# An antibody Fv against a DUF1508 protein

Our target was a DUF1508 domain-containing protein from Pseudomonadota. The site was a patch of strands and their neighbouring loops, with a little helix at its edge.

Target sequence: MPATFELKTNDDNQYLFNFLNSKGELILMSSEYDNREDAVQAIKEVRTGSLMSNQIAAGKVPEGDMFFVIKDTTGSIIVKSVLYNSAMVFDNALHTVKDNACVAEIVDLTA

Starting Fv: VH: QVQLQQPGTDLVKPGASVKLSCKASGYTITKYGTHWVKQRPGQGLEWIGNIEPKFDIYNQNEKFKNKATLTVDKSSSTAYMHLSSLTSEDSAVYYCAIDDGLPLYWGQGTTLTVSS VL: DIVMTQSQKFMSTSVGDRVSVTCKASQNVENNVAWYQQKPGQSPKALIYSVSNRASGVPDRFTGSGSGTDFTLTISDVQSEDLTEYFCEQNYNFLYTFGGGTKLEIK

All structures and binding effects here were computed by a model, not measured. Residues are numbered sequentially along each chain, not by an antibody scheme. Binder residues are labelled heavy or light, and each variant was built on the current lead and compared with it.

## The aromatic contacts and CDR-L3

We began with light Phe94Ile, in CDR-L3, where the phenylalanine rested on target Ala57, Ala58, Phe67, Val69 and Ile77. In terms of predicted binding, this mutation left the Fv on par with the starting design, which remained the lead. Isoleucine covered a smaller patch, target Ala58 and Gly59, suggesting that the ring's longer reach was dispensable.

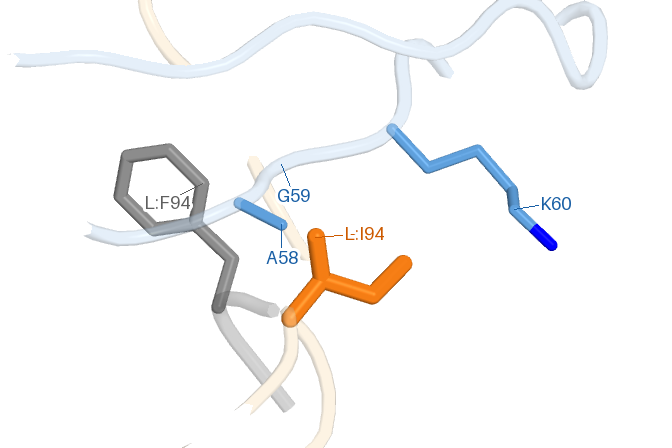
Light Phe94Ile near target Ala58, Gly59 and Lys60, with the old binder laid onto the new pose, the old side chain gray, the new one orange and target residues blue. Throughout, dashed lines are the polar contacts of just the one model drawn; the text follows the consensus of the predictions, so the two can differ.

Heavy Phe55Leu changed a CDR-H2 ring that lay against target Ser30, Ser31 and Ile77 through Lys80, with a backbone hydrogen bond to Lys80. The predicted effect on affinity was detrimental. The model could not place this variant reliably. Leucine is also hydrophobic, so the size and flat face of the ring probably mattered.

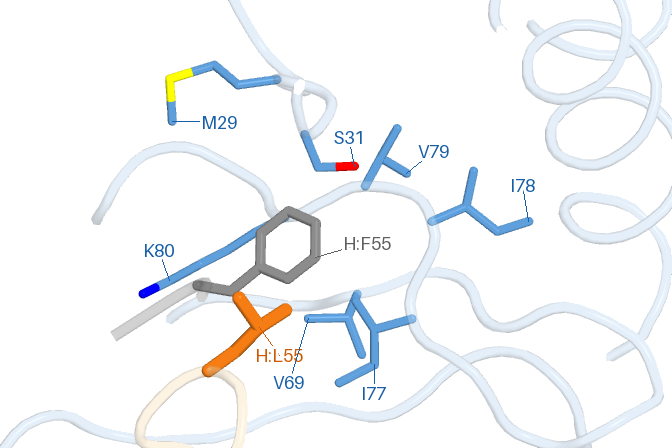
Heavy Phe55Leu among target Met29, Ser31, Val69 and Ile77 through Lys80.

Back in CDR-L3, light Asn93Val replaced a residue that only grazed target Ala57 and Ala58. This variant was predicted to be affinity-enhancing and became the lead. Valine itself just brushed Ala58, but heavy Lys54 gained hydrogen bonds to target Ser76 and the Ile77 backbone. Light Ser50 also met target Asn54, while light Phe94 left target Val69. The benefit may have been indirect, through the way the loop sat.

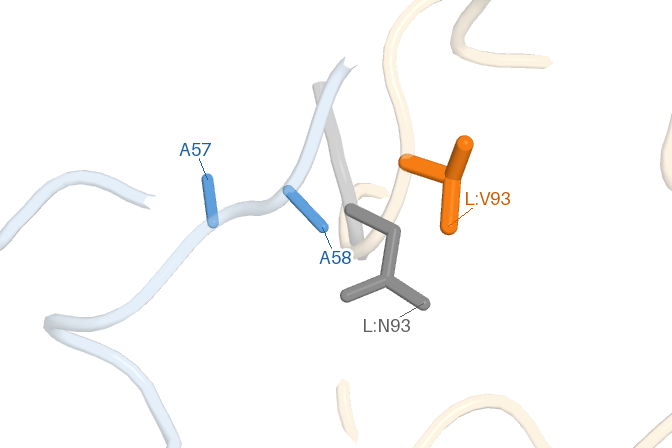
Light Asn93Val beside target Ala57 and Ala58.

## Around target Ser76 and the helical edge

Heavy Tyr32Phe/Asp100Val altered CDR-H1 and CDR-H3 together. The tyrosine had hydrogen-bonded to target Thr74 and leaned on Thr74, Gly75 and Ser76, while the aspartate hardly reached Thr74. The model indicated severely impaired binding, and no dependable pose emerged. Both mutations removed polar groups beside a polar loop, a plausible cost, but we could not separate their effects.

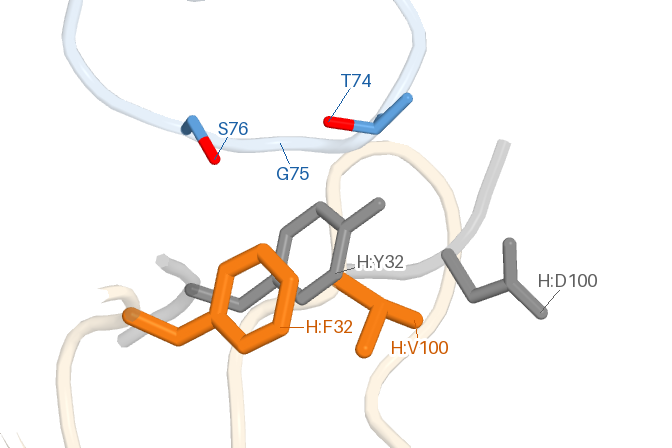
Heavy Tyr32Phe/Asp100Val by target Thr74, Gly75 and Ser76.

Next door in CDR-H1 came heavy Lys31His. The lysine lay against target Ser76 and made a backbone hydrogen bond to it. Histidine was predicted to make the Fv a far weaker binder than the current lead, and its placement was uncertain. A backbone bond could in principle survive the swap, so the loss may reflect the flexibility or charge of lysine.

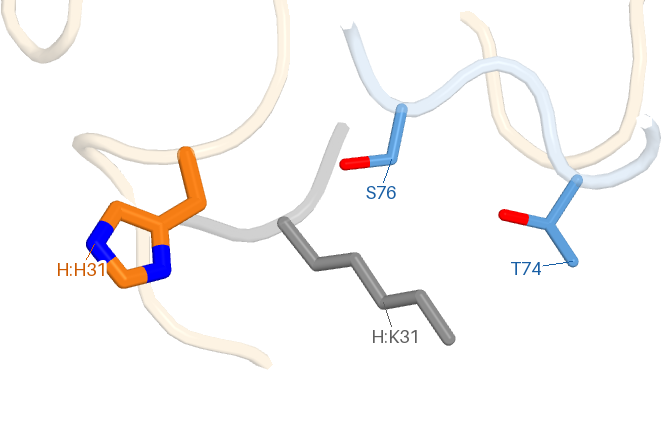
Heavy Lys31His near target Thr74 and Ser76.

Light Glu30Asp shortened a CDR-L1 side chain that lightly touched target Ser53 and Lys98. The expected effect on affinity was unfavorable. Aspartate kept those faint contacts, light Asn32 gained a hydrogen bond to the backbone of target Ile56, and light Phe94 met target Phe67. These contacts did not explain the loss, though a shorter acid might reach Lys98 less easily.

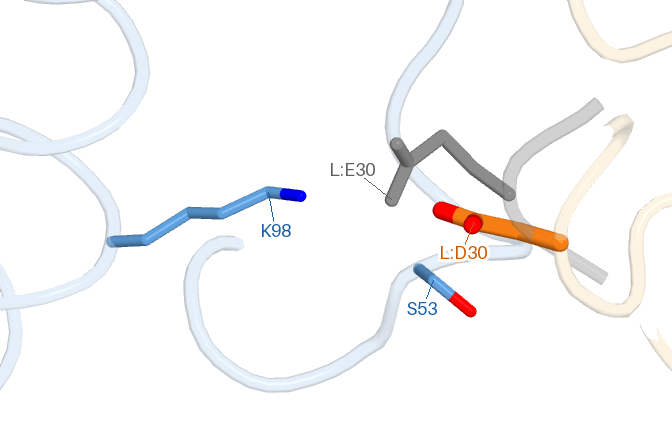
Light Glu30Asp facing target Ser53 and Lys98.

In CDR-H2, heavy Lys54Arg replaced the lysine that rested on target Ser31 and hydrogen-bonded to Ser76 and the Ile77 backbone. The variant was computed to be strongly affinity-lowering, and it gave no trustworthy pose. Charge was conserved, so the broad guanidinium group probably fitted poorly where the compact amine had sat.

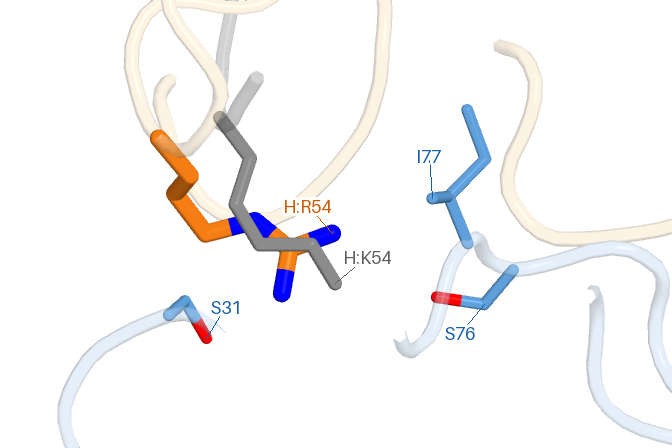
Heavy Lys54Arg with target Ser31, Ser76 and Ile77.

## CDR-H3 and CDR-H2

Heavy Leu102Phe enlarged a CDR-H3 residue that had been in contact with target Asn54. The model predicted improved binding, and this became the current lead. The ring now lay against target Gln55, Lys71, Thr73 and Gly75. A broad, flat side chain likely covered more of this surface, since even polar residues such as lysine and threonine offer carbon atoms to pack against.

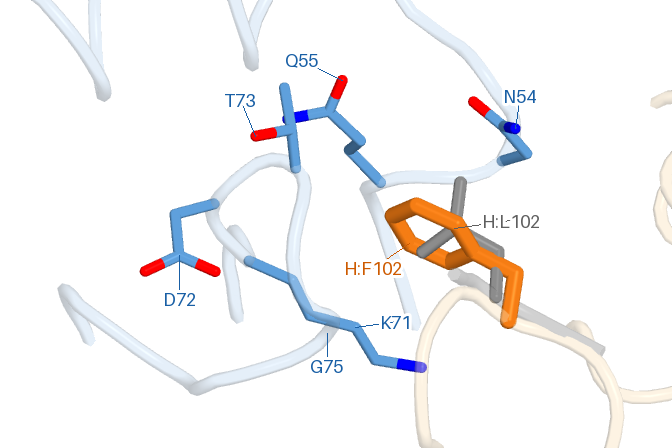
Heavy Leu102Phe among target Asn54, Gln55, Lys71, Asp72, Thr73 and Gly75.

Heavy Phe55Asp/Asn59Leu paired two CDR-H2 mutations. The phenylalanine had covered target Ser30, Ser31 and Ile77 through Lys80, whereas the asparagine only skimmed Lys60 and Phe67. As a binder, this variant was expected to be far inferior to the current lead. The model found no convincing arrangement for it. Putting a charge against isoleucine and valine was the likelier problem, although neither mutation was tested alone.

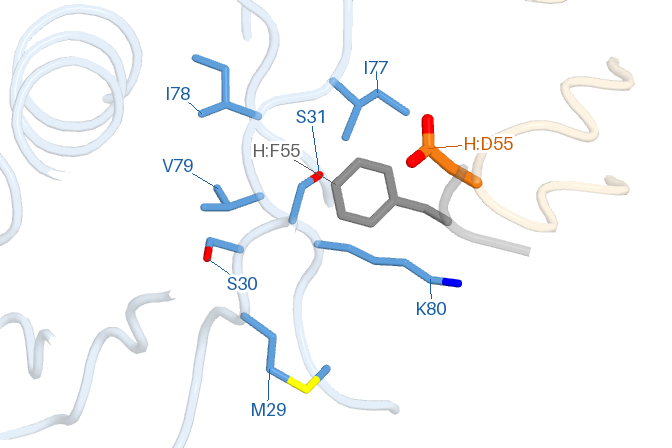
Heavy Phe55Asp with target Met29, Ser30, Ser31 and Ile77 through Lys80.

## The light chain at target Ala58

Light Tyr92Lys changed a CDR-L3 residue whose backbone hydrogen-bonded to the backbone of target Ala58. The predicted effect on affinity was beneficial, and we carried the mutation forward. Lysine kept that bond, and light Asn31 gained one to target Ser53. With no new contact from the lysine itself, the gain may have come from a small adjustment of the neighbouring loops.

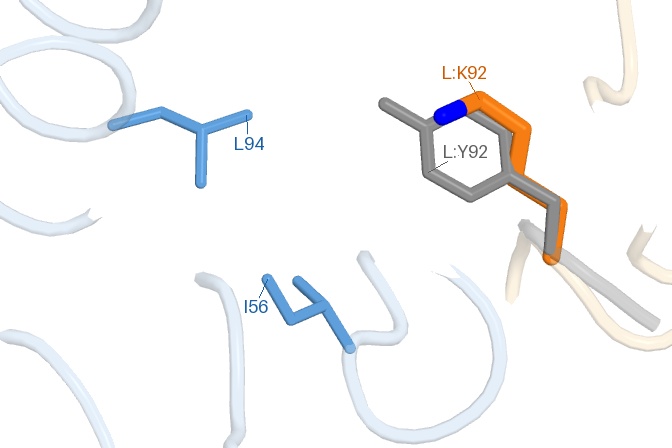
Light Tyr92Lys near target Ile56 and Leu94.

Then came light Asn31Asp/Phe94Ile. In CDR-L1, the asparagine hydrogen-bonded to target Ser53. The phenylalanine by now touched target Gly59 and Phe67 and shared a backbone hydrogen bond with Ala58. The pair was predicted to enhance affinity and took over as the lead.

Aspartate kept the bond to Ser53, while isoleucine kept the backbone bond and settled on Ala57, Ala58 and Gly59. A carboxylate can be a stronger acceptor than an amide, and isoleucine suits a surface of small residues. Light Phe94Ile had been neutral earlier, but on a different background, so neither mutation could take the credit alone.

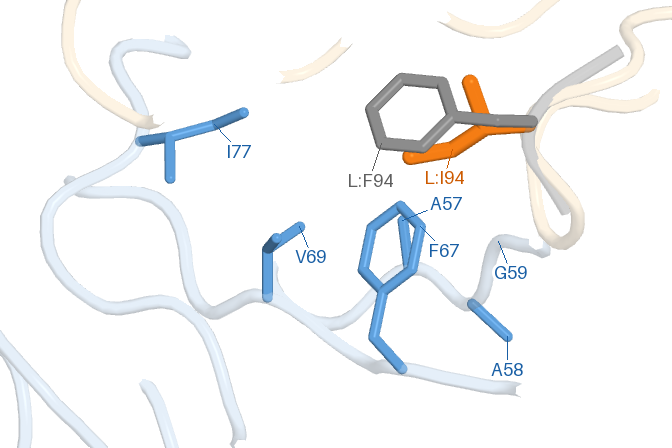
Light Phe94Ile with target Ala57, Ala58, Gly59, Phe67, Val69 and Ile77.

## Along CDR-H2 and CDR-L3

Heavy Tyr58Arg replaced a CDR-H2 residue in only glancing contact with target Pro62. The model indicated essentially unaltered binding, so the lead stayed as it was. Arginine was just as peripheral, which probably explained the tolerance, although heavy Phe55 lost its backbone hydrogen bond to target Lys80.

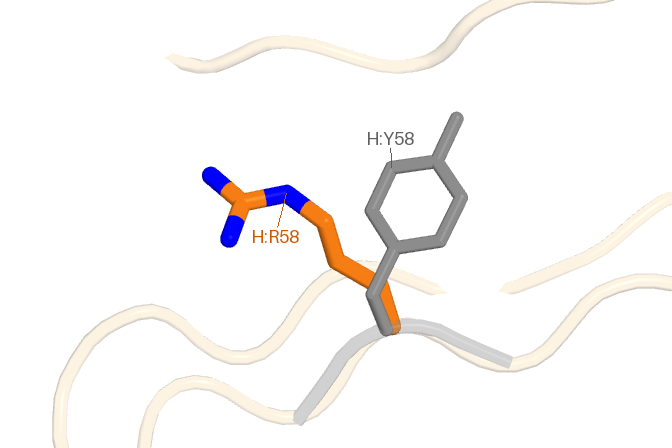
Heavy Tyr58Arg, with no target residue close enough to be drawn.

Light Val93Thr swapped a methyl for a hydroxyl on the residue that brushed target Ala58. In terms of predicted binding, this made the Fv inferior to the current lead. Threonine made the same faint contact and light Ile94 reached target Val69, but light Glu30 lost a salt bridge with target Lys98. Valine had now outdone both asparagine and threonine, suggesting that a nonpolar residue here helped position the surrounding loops.

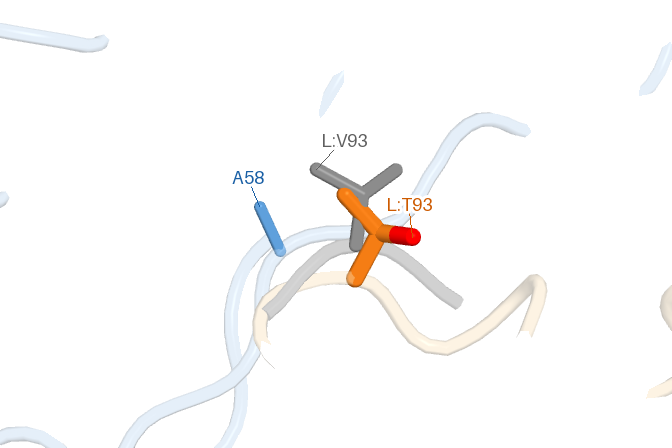
Light Val93Thr beside target Ala58.

Light Ile94His replaced the side chain lying over target Ala57, Ala58 and Gly59. The computed effect on affinity was strongly detrimental. Histidine retained the backbone bond to Ala58 and the contact with Gly59, but no longer packed against either alanine. Since phenylalanine had been acceptable here, polarity was a likelier cause than ring shape.

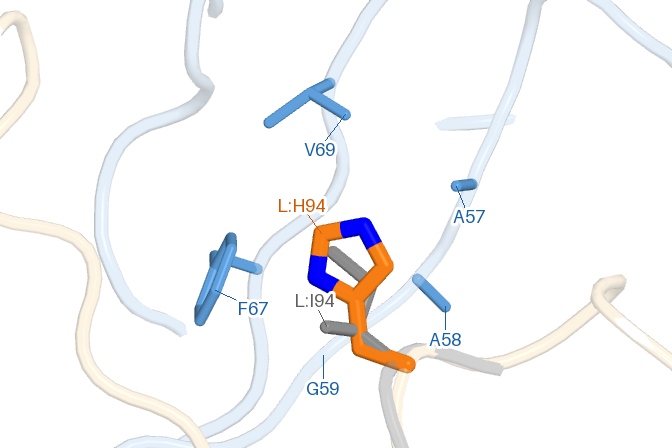
Light Ile94His with target Ala57, Ala58, Gly59, Phe67 and Val69.

Heavy Phe55Gly removed the side chain that spanned target Ser30, Ser31 and Ile77 through Lys80. This variant was predicted to lower affinity sharply. Glycine held no lasting contact and the pose shifted, with heavy Lys31 losing its hold on target Ser76 and heavy Tyr32 leaving Gly75. The ring apparently helped anchor CDR-H1 as well as its own loop.

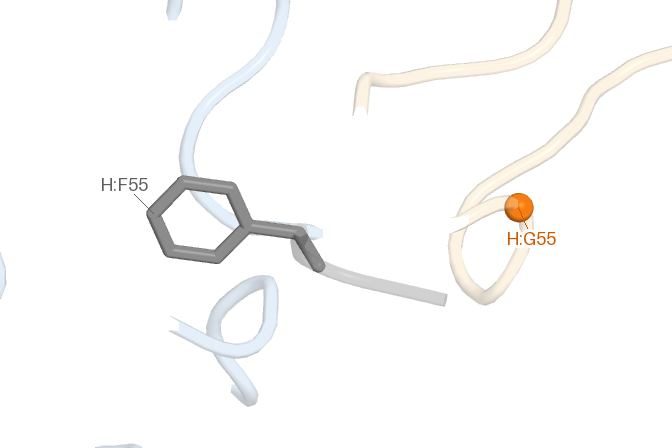
Heavy Phe55Gly, with the old binder laid onto the new pose and no target residue close enough to be drawn.

## The interface as a whole

The best design carried heavy Leu102Phe and light Asn31Asp/Tyr92Lys/Asn93Val/Phe94Ile. It was predicted to bind far better than the starting Fv, with a confidently modelled interface.

Final Fv: VH: QVQLQQPGTDLVKPGASVKLSCKASGYTITKYGTHWVKQRPGQGLEWIGNIEPKFDIYNQNEKFKNKATLTVDKSSSTAYMHLSSLTSEDSAVYYCAIDDGFPLYWGQGTTLTVSS VL: DIVMTQSQKFMSTSVGDRVSVTCKASQNVEDNVAWYQQKPGQSPKALIYSVSNRASGVPDRFTGSGSGTDFTLTISDVQSEDLTEYFCEQNKVILYTFGGGTKLEIK

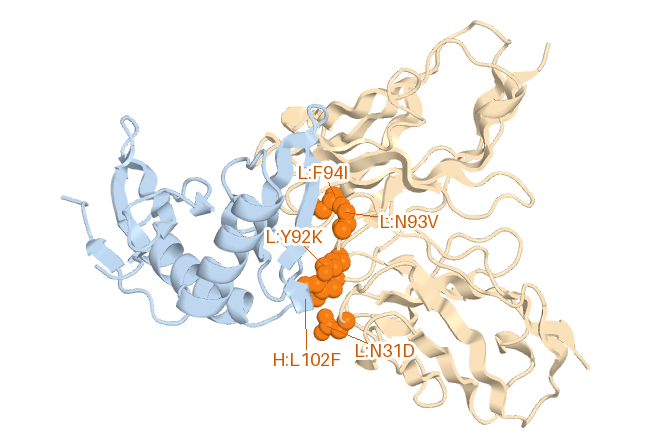
The whole final complex, with the target pale blue, the binder pale orange and side chains that differ from the start as orange spheres.

So what did this target want? On the heavy chain, the predictions favored phenylalanine at 55, over target Ile77 through Lys80, and another at 102, against Gln55 and Thr73. They favored keeping heavy Lys31 and Lys54 at target Ser76 and, less certainly, the heavy Tyr32 and Asp100 pair. Heavy Gly101 supplied a backbone bond to target Thr74 but was never varied.

On the light chain, the predictions favored backbone bonds from positions 92 and 94 to target Ala58, with lysine at 92, valine at 93 and a hydrophobic side chain at 94. At the helical edge they favored light Glu30 facing target Lys98, and a hydrogen-bonding residue such as light Asp31 at target Ser53.

They argued against shrinking heavy Phe55, putting polar side chains at light 93 or 94, and assuming that conservative swaps such as heavy Lys54Arg or light Glu30Asp would be harmless.